The target is the dinitrogenase iron-molybdenum cofactor biosynthesis protein.

Target sequence: MKIAIPMDDKTMEGDVCISFGRAPYFLFYDIETKDVVFIENSAATSQGGAGIKAAQMVVDNQVDALLTPRCGENAAEVLNAANVKIYKTSSASVQDNIAAFEEGTLPLLDEIHAGFHGHGGK

Starting nanobody, numbered sequentially along the chain: QVQLVESGGGLVQAGGSLRLSCAASGFTFSNKAMGWYRQAPGKEREFVAAIGSRSGRPYYADSVKGRFTISRDNAKNTVYLQMNSLKPEDTAVYYCAVGRGGNVRIPEDYSYWGQGTQVTVSS

Backbone model:
Amino acid sequence: MKIAIPMDDKTMEGDVCISFGRAPYFLFYDIETKDVVFIENSAATSQGGAGIKAAQMVVDNQVDALLTPRCGENAAEVLNAANVKIYKTSSASVQDNIAAFEEGTLPLLDEIHAGFHGHGGK
Amino acid sequence: QVQLVESGGGLVQAGGSLRLSCAASGFTFSNKAMGWYRQAPGKEREFVAAIGSRSGRPYYADSVKGRFTISRDNAKNTVYLQMNSLKPEDTAVYYCAVGRGGNVRIPEDYSYWGQGTQVTVSS
């Protein structure tokens, strides 16, 4: 299973970036192999549509899940269409969030965020 | 080759108790969250309880809080569900499941399921 996490810095000792689309980096992490890849997020400097562009980059890396504190409605639509599940991070530490994901303690972001499938906020 | 074997089901009168066991093999048990789900005839499989891997933190569906207790014994690779004050609406097949990460309340976040054990609560 491969996960994506928006990052302030390209280090495992770093923090999750609170901005999904404008995060300077993404961590791509394989839970089984423990492979670590950091990619600079070209969407971070986009004039518009940073969230959609970042979501497409995440999809192109063929991840199963995104761990993020926030995700905009349009970006979530792109991720959901590709069957990428979105979980809400519980702390700033990337390592703590990876451990919480492995333990099964992260909530789905959809439980908190009214997305397109929330249909009129119902 | 992951195996989950549920036991301890049966017929019990309302107000009675049962203890379910799930013996696990074929994976590192102490590193995996474990869950109990149930399915009544004509209904979708529903969350009952889950227990975290190393933390041992329990989670319950609202309908069973205060009546059911989940526990695990990592030395025996076994998860338990103590079911007290049973009601006819608790009648279902109870399934043990292995978490794959994410959220223990979501059935899609479980990688392996047992064959189930029948619990029948008569009124």

All structures and outcomes here were computed, and none was measured in an experiment.

The first step replaced I with S at position 106 and D with I at position 109, both in CDR3. This binder was predicted to underperform its parent, the starting design. I106 had rested against target L108, while D109 had formed a salt bridge with target K85 and a hydrogen bond with target Y87. The variant had no reliable pose. Losing either the hydrophobic contact or the charge could have been responsible, and the parent was kept.

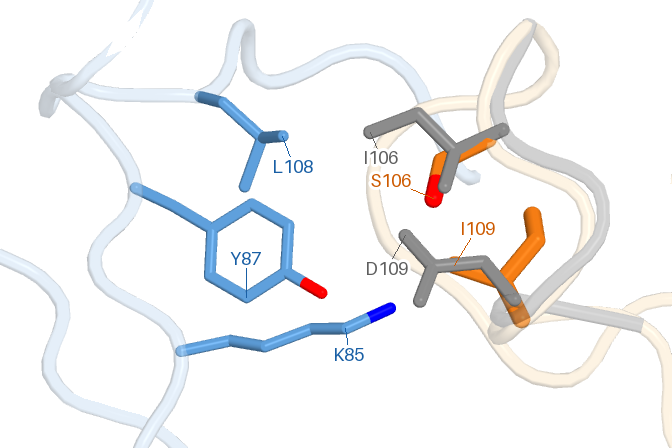
I to S at 106 and D to I at 109, overlaid on the parent's pose near target K85, Y87 and L108, with old side chains gray, new ones orange and target residues blue. Dashes in these pictures mark polar contacts in a single prediction; some don't hold up in repeat predictions, and the text doesn't count them.

Next came N to R at position 31 and A to Y at position 33, in CDR1, and the predicted effect on binding was favorable. N31 had made no lasting contact, and A33 had only grazed target E103. R31 hydrogen-bonded to the backbone of target I31 and E32 and paired with target E102, despite lying near the positive target K34. Y33 lay against target E102, E103 and G104, plausibly filling space that alanine had left empty.

Elsewhere, binder K32 gained a salt bridge with target E32 and binder D109 settled against target Y87, while binder S55 lost its backbone hydrogen bond to target E103. Neither replacement was tried alone, and both went into the new parent.

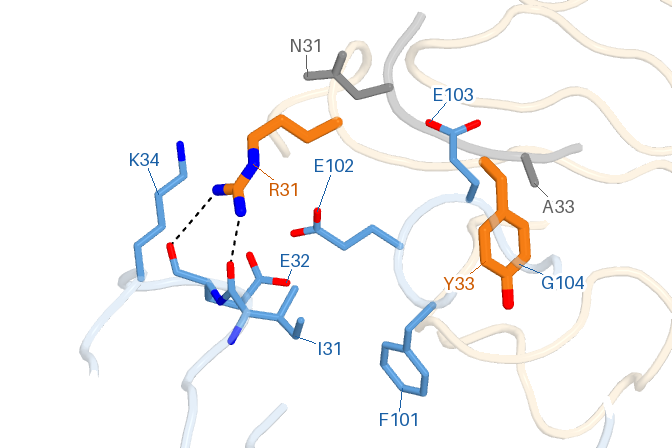
N to R at 31 and A to Y at 33, with target I31, E32, K34 and F101 through G104.

After K to R at position 32 in CDR1 and G to L at position 102 in CDR3, the modelled interface was much less stable, and no dependable pose emerged. Arginine retained the charge that K32 had used to pair with target E32. Leucine, however, added bulk where G102 had made backbone-to-backbone hydrogen bonds with target F101, T105 and L106. That made it the likelier culprit, though this step could not separate the two.

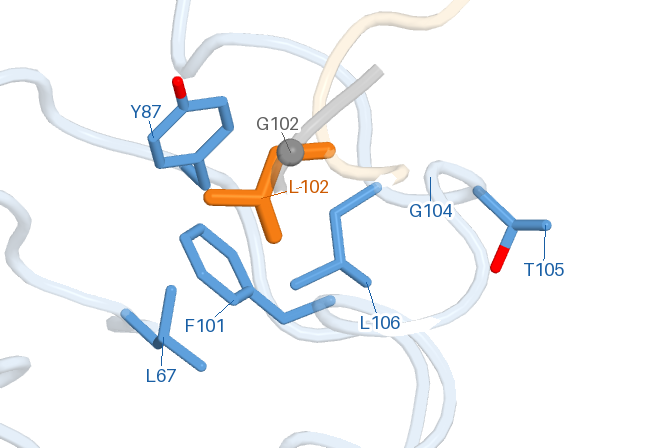
G to L at 102, overlaid on the parent's pose among target L67, Y87, F101 and G104 through L106.

For I to V at position 106 alone, the predicted binding outcome was a loss against the parent. Valine still sat against target L108, so the contact partner did not change. It is one carbon shorter than isoleucine and presumably covered that hydrophobic surface less fully. I106 stayed.

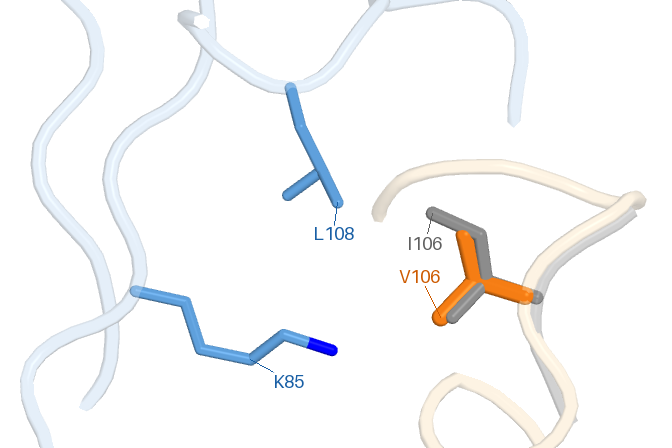
I to V at 106, beside target K85 and L108.

The following step examined G to F at position 102 by itself, and predicted binding fell far below the parent's. The model could no longer place the binder with confidence, so this position alone was enough to upset the interface. Glycine has no side chain, which probably let the loop come close enough to bond with the backbone of target F101, T105 and L106.

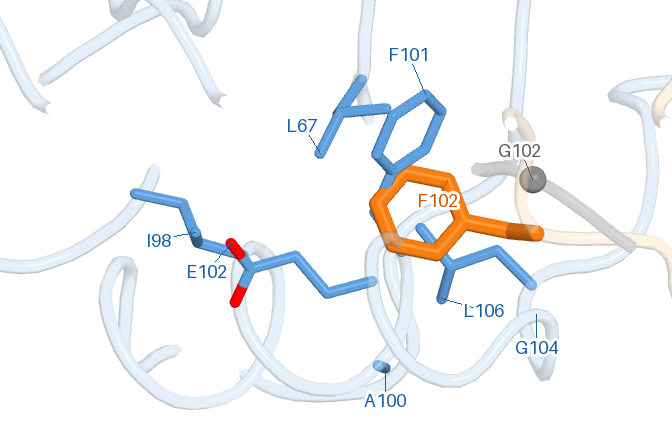
G to F at 102, overlaid on the parent's pose near target L67, A100, F101, E102, G104 and L106.

The binder with S to P at position 53, in CDR2, was predicted to outbind the parent by a wide margin. Serine had made both a backbone hydrogen bond and a second hydrogen bond to target E103, whereas proline simply nestled against that residue. The contacts alone did not explain so large a gain. A compact nonpolar residue may have suited the spot better than a hydroxyl, which is costly to strip of water. This variant became the parent.

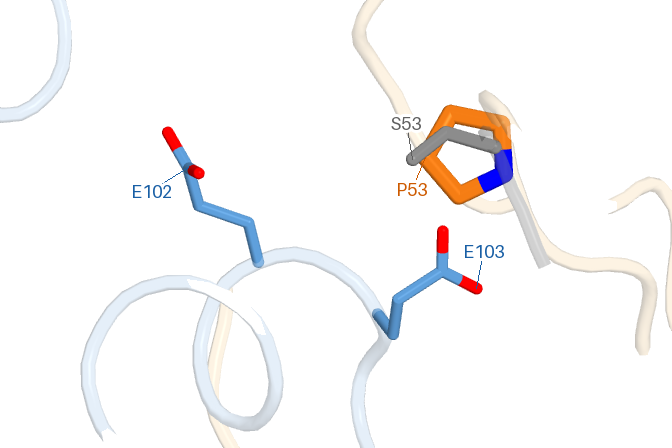
S to P at 53, next to target E102 and E103.

Replacing Y with F at position 59 in CDR2 and R with Y at position 105 in CDR3 was also computed to be favorable. F59 leaned on target T105 just as the tyrosine had, suggesting that the hydroxyl was dispensable. Neither residue at binder position 105 held a steady contact. The salt bridge from binder R31 to target E102, which comes and goes between models, reappeared. These contacts offered no clear cause for the gain, and both replacements were carried forward.

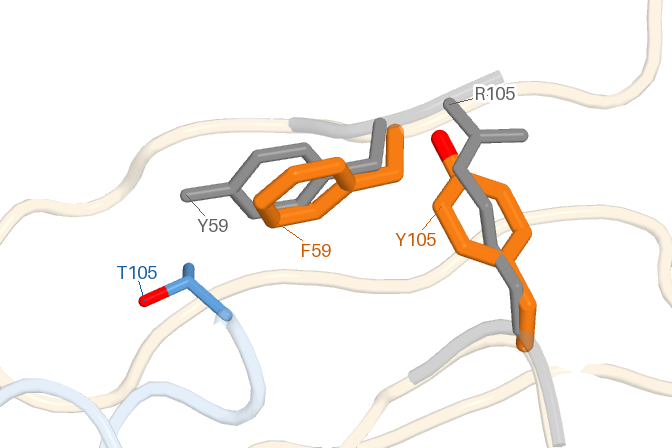
Y to F at 59 and R to Y at 105, shown with target T105.

With R to D at position 31 and R to I at position 100 in CDR3, the predicted interface was less stable than the parent's. D31 kept none of the arginine's contacts with target I31, E32 and E102, and its negative charge may have been unwelcome near two glutamates. I100 still touched target M1, as R100 had, but binder D109 no longer rested on target Y87. Either replacement could have contributed, and neither was kept.

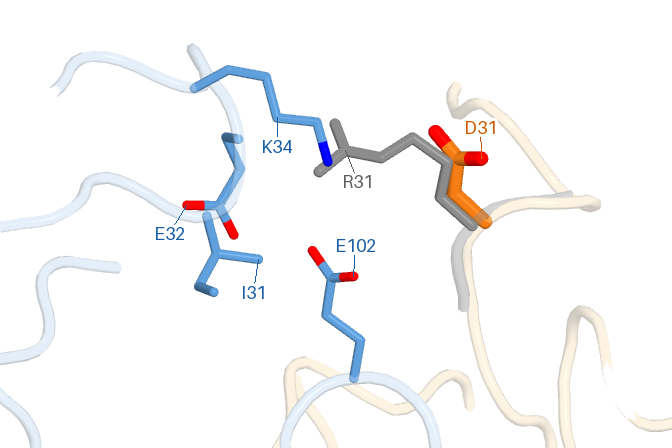
R to D at 31, with target I31, E32, K34 and E102.

The computed outcome for D to W at position 109 was likewise a loss. The binder adopted a different pose, in which W109 lay against target I18. Tryptophan could not reproduce the aspartate's salt bridge to target K85, and the contacts with target Y87 disappeared too. The small acidic side chain had apparently helped hold the binder in its original place.

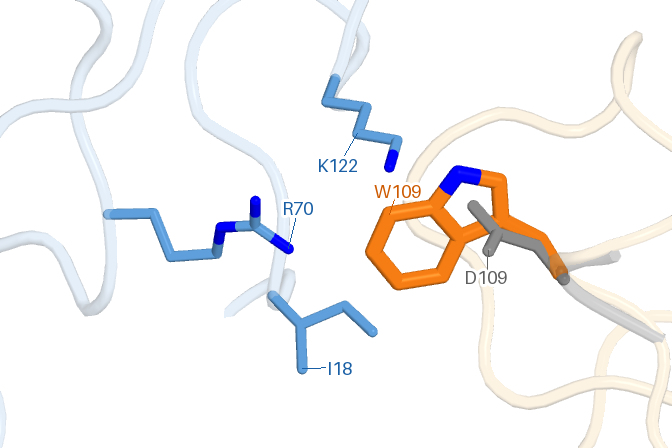
D to W at 109, with the old binder overlaid on the variant's pose near target I18, R70 and K122.

When P to A at position 53 was combined with E to D at position 108 in CDR3, predicted binding was about level with the parent's. A53 made a backbone hydrogen bond to target E103 in place of proline's packing, and either acid at binder position 108 only brushed target K85. Unless the two effects cancelled, this suggested that position 53 needed a small nonpolar residue more than proline's rigid ring. The parent was unchanged.

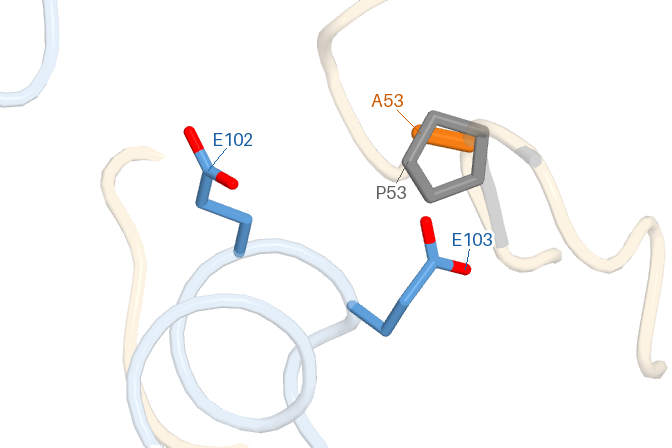
P to A at 53, next to target E102 and E103.

The binder with S to P at position 55 in CDR2 and G to R at position 102 was predicted to underperform the parent badly, with no trustworthy pose. In the parent, S55 hydrogen-bonded to target E103 through both backbone and side chain, and proline can donate neither bond. Arginine put a long, charged side chain at the close backbone contact with target F101, T105 and L106. Either change might have been enough.

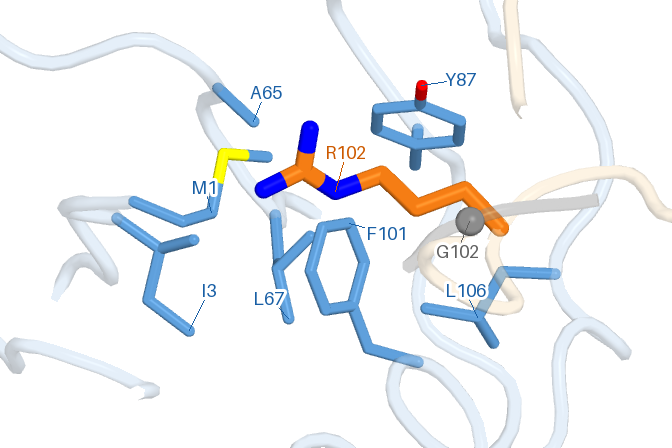
G to R at 102, overlaid on the parent's pose among target M1, I3, A65, L67, Y87, F101 and L106.

The step with I to W at position 106 and D to A at position 109 came out strongly unfavorable in the prediction, again without a credible pose. Alanine could not supply the salt bridge to target K85 or the hydrogen bond to target Y87, and tryptophan may have been too large for isoleucine's place against target L108. Together with the serine and valine variants, this hinted that position 106 needed a fairly exact fit.

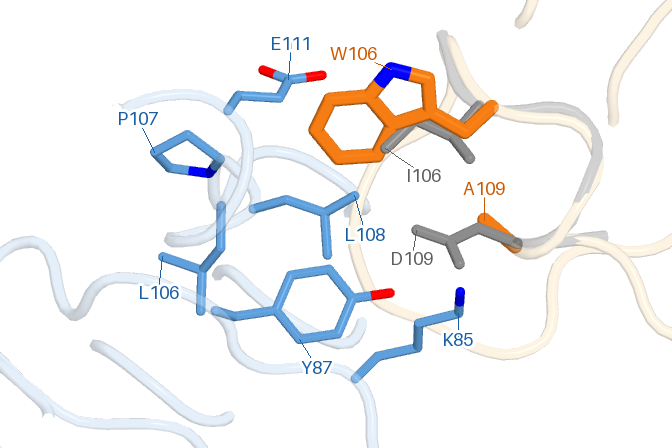
I to W at 106 and D to A at 109, with target K85, Y87, L106 through L108 and E111.

After P to L at position 53 and R to Y at position 100, the modelled interface was less stable. Leucine made only glancing contact with target E103, where proline had fitted closely, so being nonpolar did not seem sufficient. Y100 lay against target E32 instead of target M1. Meanwhile, binder K32 lost its salt bridge to target E32, and binder R31 lost its hydrogen bond to the backbone of target I31. The tyrosine may have crowded CDR1, though its effect was not isolated.

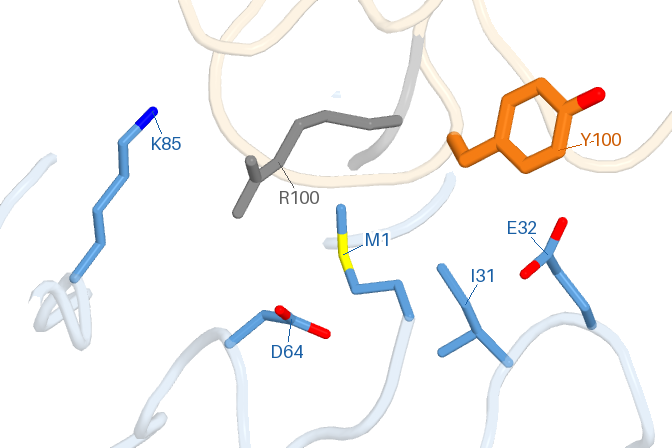
R to Y at 100, with target M1, I31, E32, D64 and K85.

For R to L at position 54 in CDR2 with G to S at position 102, the predicted outcome was a large loss, and the binder's placement became uncertain. R54 had formed a salt bridge with target E102 and a backbone hydrogen bond to target E103, and leucine removed the charge. Even serine may have been too big for glycine's spot, but the paired replacement left that unproven.

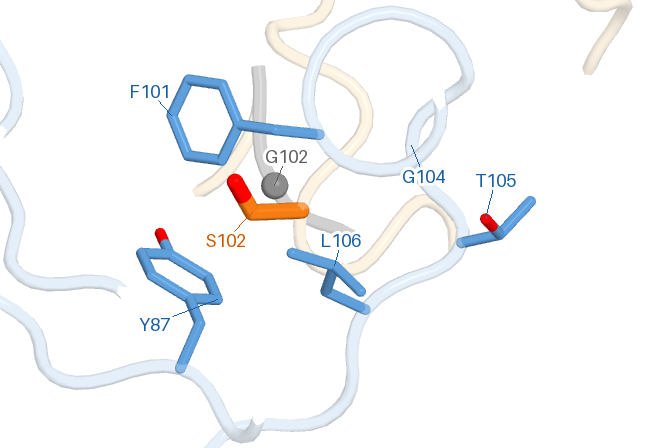
G to S at 102, overlaid on the parent's pose near target Y87, F101 and G104 through L106.

Another step examined R to I at position 31 alone, and computed binding was roughly equal to the parent's. Isoleucine only skimmed target E32 and E102, giving up the arginine's hydrogen bonds and salt bridge, while binder R100 gained a hydrogen bond to target Y87. The arginine's contacts therefore seemed dispensable or easily offset, which pointed indirectly to Y33 as the source of the earlier CDR1 gain. The parent kept R31.

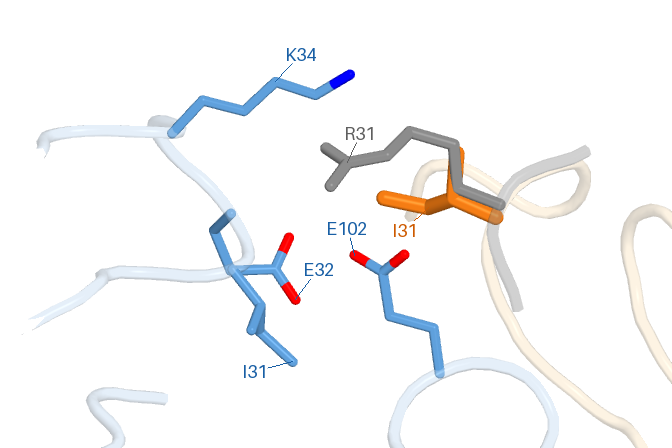
R to I at 31, with target I31, E32, K34 and E102.

The binder with R to Y at position 100 and N to I at position 103, both in CDR3, was predicted to fall far short of the parent, and no convincing pose was found. R100 had rested on target M1, and N103 had hydrogen-bonded to the backbone of target L106, which an isoleucine side chain cannot do. Y100 had still allowed a pose in its earlier pairing, so suspicion fell on the loss of asparagine, without proof.

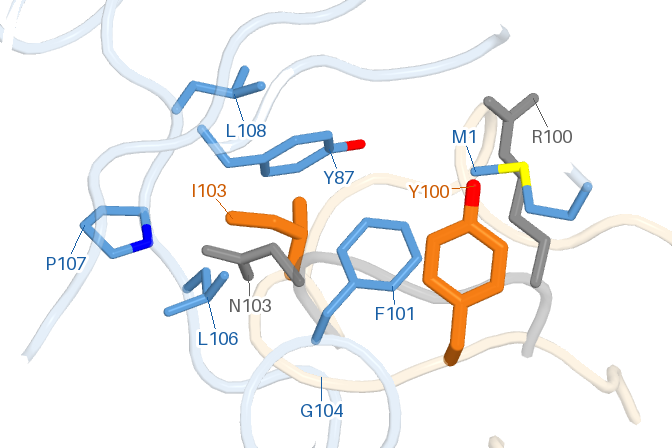
R to Y at 100 and N to I at 103, overlaid on the parent's pose near target M1, Y87, F101, G104 and L106 through L108.

The best design overall carried N to R at 31, A to Y at 33, S to P at 53, Y to F at 59 and R to Y at 105. It had a confidently modelled interface and was predicted to bind far better than the starting nanobody.

Final sequence: QVQLVESGGGLVQAGGSLRLSCAASGFTFSRKYMGWYRQAPGKEREFVAAIGPRSGRPFYADSVKGRFTISRDNAKNTVYLQMNSLKPEDTAVYYCAVGRGGNVYIPEDYSYWGQGTQVTVSS

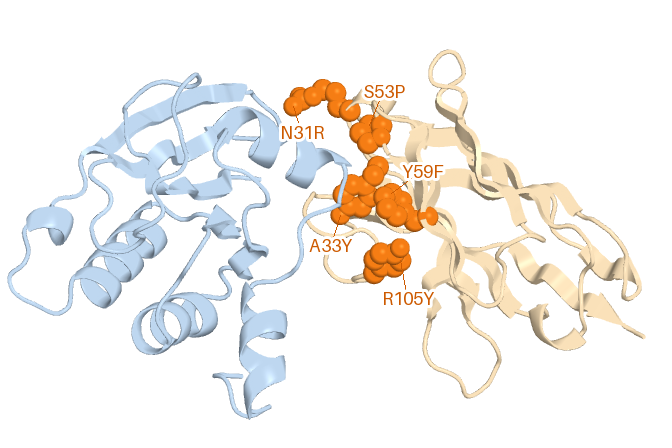
The whole final complex, with the target pale blue, the binder pale orange and the side chains that differ from the start as orange spheres.

The predictions favored a binder whose CDR3 lay tightly along the target's F101 to L108 stretch. That meant glycine at binder position 102, with N103 and V104 adding hydrogen bonds to the target backbone. It also meant isoleucine at 106 against target L108 and aspartate at 109 facing target K85 and Y87.

Around target E102 and E103, the favored binder had tyrosine at 33 and a small nonpolar residue at 53, either proline or probably alanine. It retained R54 and S55 as polar partners for those glutamates, along with K32 against target E32, R100 against target M1 and an aromatic ring at 59 against target T105. Position 31 accepted either arginine or isoleucine.

The clearest things to avoid, by these predictions, were added bulk at binder position 102, a shorter side chain at 106 and a large hydrophobe in place of D109. An acid at 31, leucine at 53, tryptophan at 106 and replacements at 54, 55, 100 or 103 also fared poorly, though only in combinations.